Designing a minibinder against a pyruvate:ferredoxin oxidoreductase core domain

The target is a pyruvate:ferredoxin oxidoreductase core domain-containing protein from Chloroflexota. The site is a helix near the end of the sequence shown, along with a neighbouring strand and loops.

Target sequence: MGIIASGSADPAVQEARDLLAKQGIKTDYLRIRSLPFDTEVEDFLKKHEQLVVLDINRDGQLNQLLTMTYPVYSEKTTSLAHLDGLPLNAKWVETHILSLVEVK

The 76-residue binder meets this site with its first two helices.

Starting binder: NIEDLSEEDREYYYVFAQVARIAVKKLLKKKGGSPDEIEEEVTKIVRRVMRRVGVPNPEEILELVVEVIRKLLEEQ

Predicted complex (target, then binder):
Amino acid sequence: MGIIASGSADPAVQEARDLLAKQGIKTDYLRIRSLPFDTEVEDFLKKHEQLVVLDINRDGQLNQLLTMTYPVYSEKTTSLAHLDGLPLNAKWVETHILSLVEVK
Amino acid sequence: NIEDLSEEDREYYYVFAQVARIAVKKLLKKKGGSPDEIEEEVTKIVRRVMRRVGVPNPEEILELVVEVIRKLLEEQ
């Protein structure tokens, strides 16, 4: 399971990864720091069979940019866009990752 | 009723409603299956994740989330 997020989601992702590891769920994490995307981004997309893109906005703008740039990986990618009125915290991230692991 | 939930339970409802929507979509695409089979599977996933996360009052929230699942499957 590979997690992609921007800097504003980083604290929530870091804490969620700790919680998931305690439950025996291994994750890999790529923090997007700048645009345009560098080769590290595509390498990360290639090496994971399942990917999650965390967006801090309901439009899923990071996922849209990734899909436009690297459309071949879109089928293994799930967009998780934050909903207005919910806190973007580790619980939100953990809950979604756990559910995706169960669904496959 | 969603308005009867505490603020904490309402937050769990919204997160798990979103979880359910994603799970229904993925299972319909991947497996097909009857609406009843998909409802049962998504309900089972939601209940299991609620337990792993430690949701304090899961049954009331689950009941509302199951209604979301049923509506999504009716729209198919």

All structures and binding effects here come from computational prediction, not measurement. Each trial alters the working design, the best binder so far.

1. Q18S shortens Gln18 in the binder's first helix, which hydrogen-bonds to target Trp92, His96 and the Ala81 backbone and rests against Leu83. True or false: the variant is predicted to bind less tightly? False; predicted binding tightens, and Q18S is carried forward. Ser18 keeps only the His96 hydrogen bond, while binder Val19 gains contact with target Thr95. A shorter side chain may let the helices sit together more comfortably.

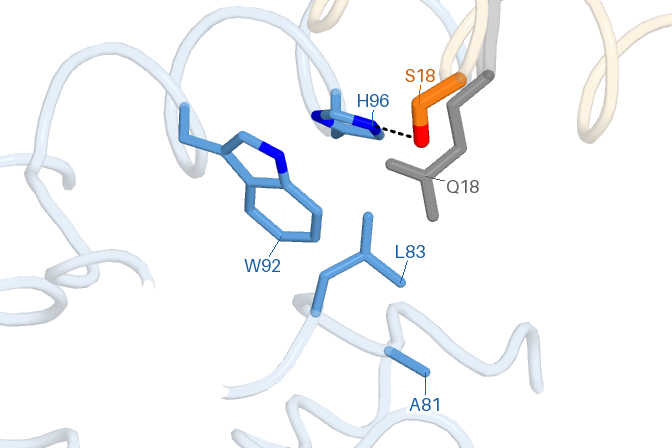
Q18S beside target Ala81, Leu83, Trp92 and His96, with the old side chain gray, the new one orange and target residues blue. Each close-up shows one of several predicted models, with close polar atoms joined by dashes; only those that persist from model to model count as bonds in the text.

2. Y12W enlarges binder Tyr12, which has no steady target contact in the working design. Does it help or hurt predicted binding? It helps, and is retained. Trp12 lies against target Lys91, and its broader ring probably covers the lysine's hydrocarbon stem better.

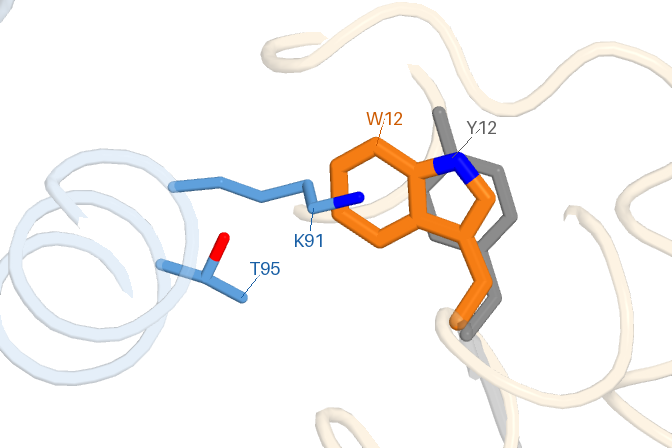
Y12W with target Lys91 and Thr95.

3. V15Y, F16H, I22T and I45K come together. Binder Val15 touches target Trp92 and Thr95, Phe16 touches Thr95, Ile22 grazes the strand around Leu80, and Ile45, in the second helix, meets Ser99, Glu102 and Val103. Keep or toss, on predicted binding? Toss; it worsens sharply. Tyr15 reaches target Asn89 and His16 stays on Thr95, but Thr22 and Lys45 hardly engage, and binder Lys26 loses its bond to target Thr78. Lost nonpolar packing may contribute, though no single substitution can be blamed.

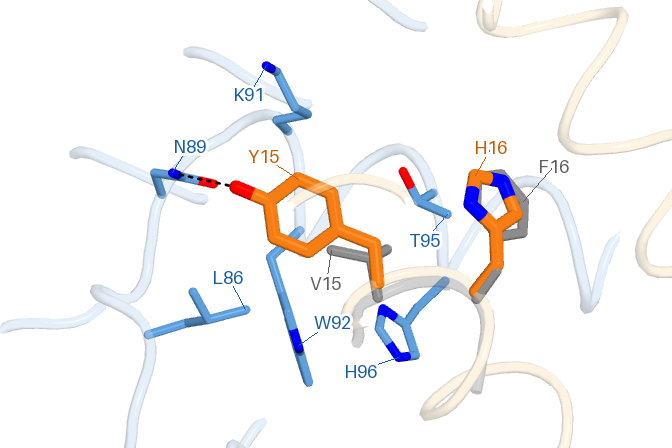
V15Y and F16H near target Asn89, Trp92 and Thr95.

4. I22V trims binder Ile22, which only brushes target Thr78, Ser79, Leu80, His96 and Leu100. Would you expect a stronger or weaker binder? Neither; the prediction is comparable, and Ile22 stays. Val22 settles against target Leu80, perhaps offsetting small packing losses at binder Val19 and Val49.

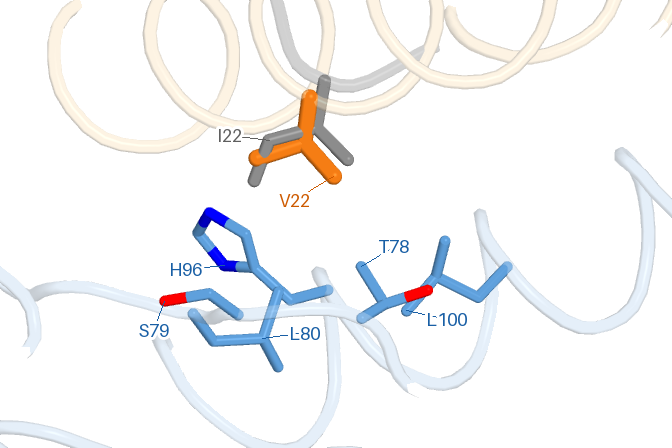
I22V with target Thr78, Leu80, His96 and Leu100.

5. F16A, I22K, R48I and V49Q are combined. Binder Phe16 rests on target Thr95, Ile22 skims the strand, Arg48 forms a salt bridge with Glu102, and Val49 contacts Thr95, Leu98 and Ser99. Does this set raise predicted binding? It doesn't; it lowers it greatly, and is dropped. No reliable bound arrangement emerges, so the new contacts are unknown. Removing nonpolar packing and a charge pair at once may be too much.

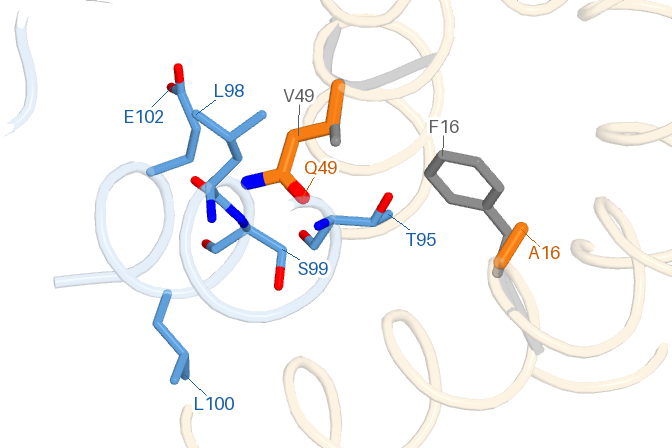
V49Q and F16A, overlaid on the earlier design's pose, near target Thr95, Leu98 and Ser99.

6. V15Y now comes alone, replacing the binder valine that sits on target Trp92 and Thr95. True or false: modelled binding becomes less tight? True, so Val15 stays. Tyr15 touches target Leu86 and Trp92 and hydrogen-bonds to Asn89, but leaves Thr95. The new bond apparently cannot replace the fit of a compact, branched side chain.

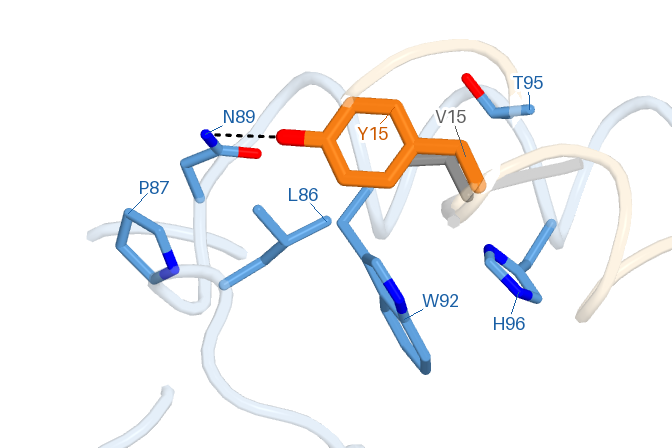
V15Y with target Leu86, Asn89, Trp92 and Thr95.

7. E11D shortens binder Glu11, which is in only faint contact with target Lys91. Does it help or hurt in the prediction? Neither, and Glu11 remains. Asp11 makes no lasting contact, but there was probably little to lose.

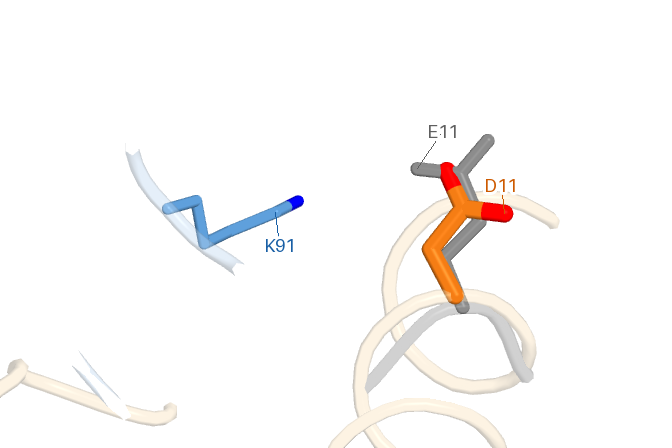
E11D near target Lys91.

8. S18L replaces the binder serine that hydrogen-bonds to target His96. Keep or toss, judging by computed binding? Toss; it falls steeply. Leu18 presses on His96 without the bond, and binder Val19 and Ile45 lose contact with target Thr95 and Ser99, respectively. Nonpolar bulk seems to leave the histidine unpartnered and disturb nearby packing.

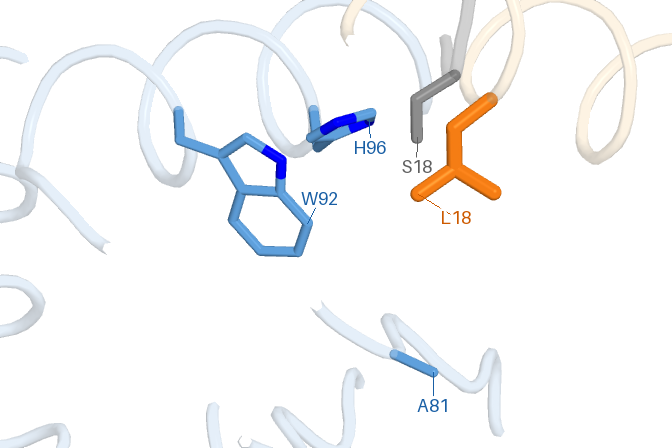
S18L with target Ala81, Trp92 and His96.

9. D9S, V15I, A23L and K30R arrive together. Binder Asp9 has no steady contact, Val15 sits on target Trp92 and Thr95, Ala23 grazes Val103, and Lys30 bonds to the Lys104 backbone, close to that residue's like charge. Is the expected binder stronger or weaker? Stronger, and all four join the working design. Ile15 adds target Lys91 to valine's contacts, Leu23 reaches Ser99, and Ser9 and Arg30 make no steady contact. Binder Glu11 also gains a hydrogen bond to target Asn89. Fuller packing and reduced repulsion are both plausible, but the credit cannot be divided.

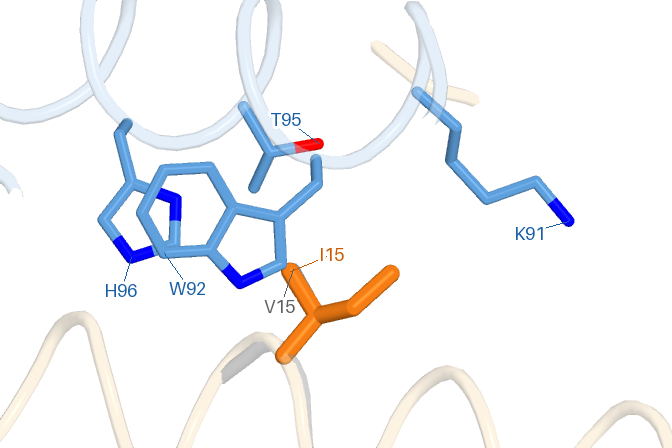
V15I with target Lys91, Trp92, Thr95 and His96.

10. N1S changes the binder's first residue, which lies away from the target. Does it raise predicted binding? It doesn't; the prediction is flat, and Asn1 stays. Ser1 is also out of reach, which likely explains the indifference.

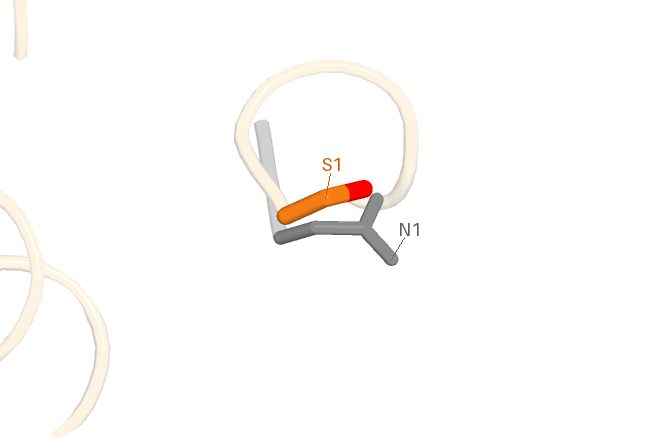
N1S, with no target residue close enough to draw.

11. K71E reverses a charge in the binder's third helix, where Lys71 has no target partner. True or false: predicted binding weakens? False; it is roughly equal, and Lys71 remains. Glu71 appears too distant for its charge to matter.

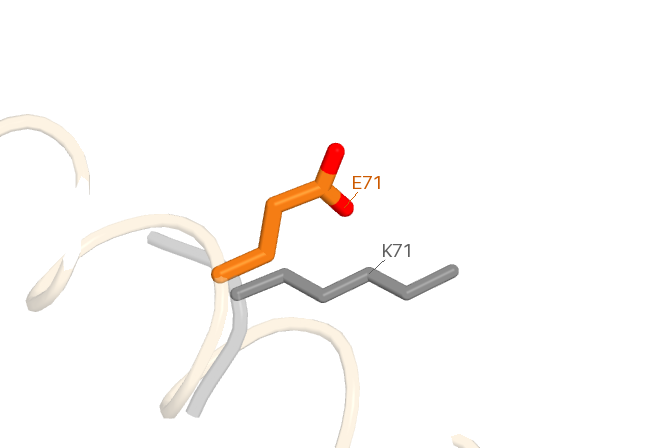
K71E, with no target residue near enough to show.

12. W12Y, L23H, K26F and R52K are made at once. Binder Trp12 covers target Lys91, and Leu23 touches Ser99. Binder Lys26 bonds to target Thr78 and lies along Leu100 and Val103, while Arg52 bonds to Gln23 and leans on Leu98. Do they help or hurt modelled binding? They hurt, and are discarded. Tyr12 still touches target Lys91 and His23 bonds to Ser99, but Phe26 only skims Thr78. Lys52 pairs with target Glu102, whose salt bridge to binder Arg48 disappears. Losing long side chains that both bond and pack may be costly, although their share is not isolated.

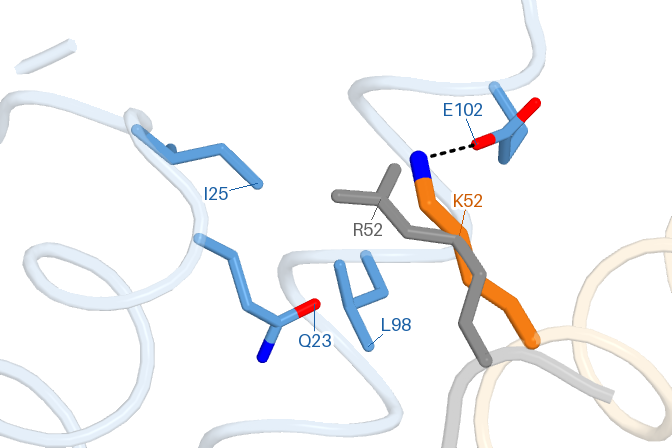
R52K with target Gln23, Ile25, Leu98 and Glu102.

13. S18M, L27A, E41R and R48H are combined. Binder Ser18 bonds to target His96, Leu27 brushes Val103, Glu41 has no steady partner, and Arg48 pairs with Glu102. Keep or toss, going by the prediction? Toss; computed binding worsens. Met18 nestles against target Ala81, Trp92 and His96 without a hydrogen bond, and His48 trades the salt bridge for a hydrogen bond and packing. Ala27 and Arg41 hold no contact. The loss at position 18 echoes S18L, but the other substitutions may contribute.

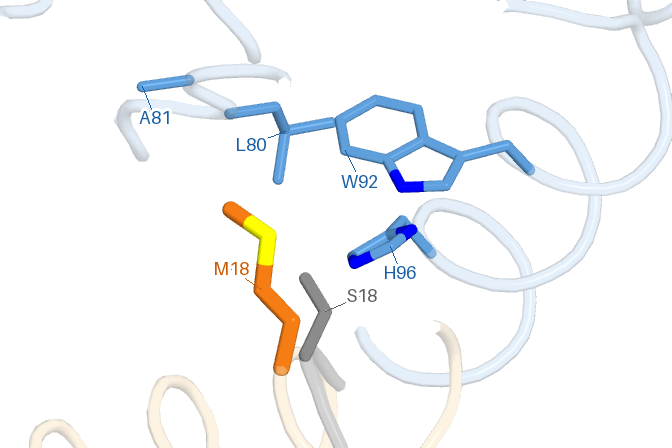
S18M with target Leu80, Ala81, Trp92 and His96.

14. E3N removes a charge from binder Glu3, in the opening loop and clear of the target. Would the modelled binder be stronger or weaker? Neither; it is much as before, and Glu3 stays. Asn3 likewise finds no partner, so the interface probably feels little change.

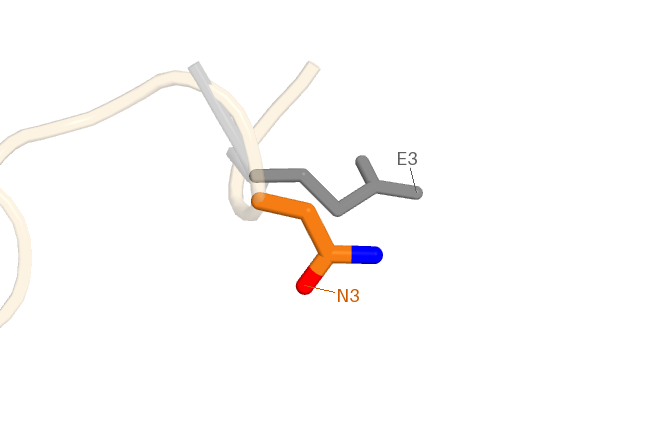
E3N, with no target residue within drawing range.

15. S18D puts a charge on the binder residue that hydrogen-bonds to target His96. Does it raise computed binding? It doesn't; there is little difference, and Ser18 remains. Asp18 preserves the bond, while some packing elsewhere slips and binder Arg52 gains bonding to target Gln23. Alongside glutamine, leucine and methionine, this suggests the position needs to be both short and polar.

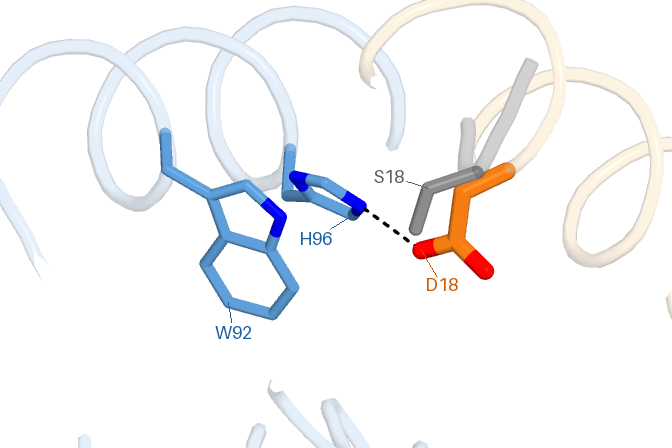
S18D with target Trp92 and His96.

16. Y14I replaces binder Tyr14, which rests on target Leu86. True or false: the variant is predicted to hold less tightly? False; it is about level, and Tyr14 stays. Ile14 touches target Leu86 and Asp84, while binder Glu11 loses its bond to Asn89. Either side chain seems able to cover this loop.

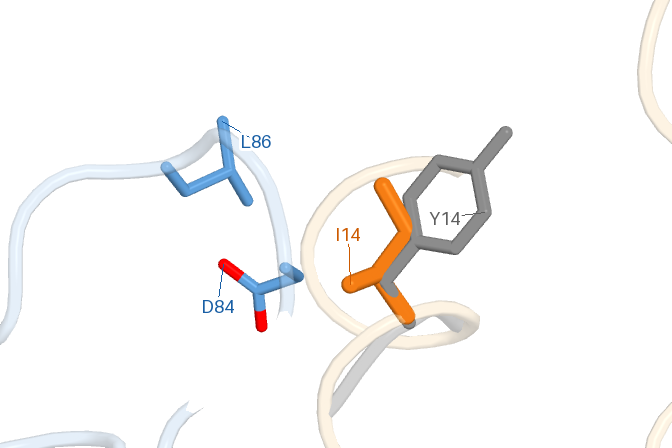
Y14I with target Asp84 and Leu86.

The best design overall comes from trial 9 and carries D9S, Y12W, V15I, Q18S, A23L and K30R. Its predicted binding is far better than the starting binder's, and its interface is modelled with confidence.

Final binder: NIEDLSEESREWYYIFASVARILVKKLLKRKGGSPDEIEEEVTKIVRRVMRRVGVPNPEEILELVVEVIRKLLEEQ

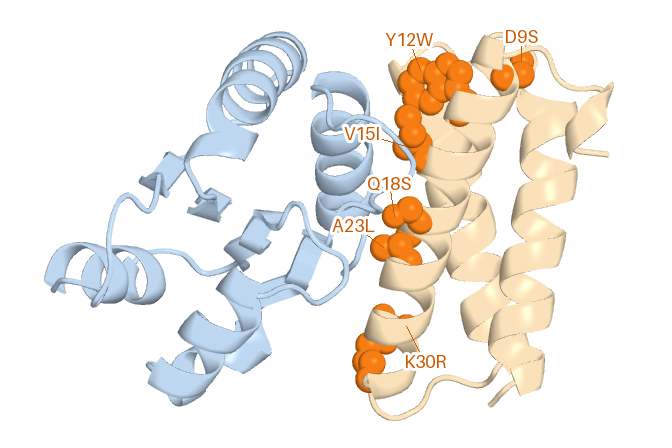
The final complex, with the target pale blue, the binder pale orange and side chains that differ from the start as orange spheres.

For this target, the predictions favor nonpolar packing along its helix: tryptophan at binder position 12 over target Lys91, and a compact, branched residue at 15 against Trp92 and Thr95. Binder Phe16, Val19, Leu23, Ile45 and Val49 extend that surface toward target Val103, and isoleucine or valine at 22 meets Leu80. Position 18 does best with a short polar partner for target His96, such as serine or aspartate.

Around the edge, the favored design keeps binder Lys26 on target Thr78, Arg48 on Glu102 and Arg52 on Gln23, though these were only changed in groups. The predictions argue against tyrosine at 15, nonpolar bulk at 18, and stripping away several packing or charged contacts together. The substitutions tried at binder positions 1, 3 and 71, away from the site, make little predicted difference.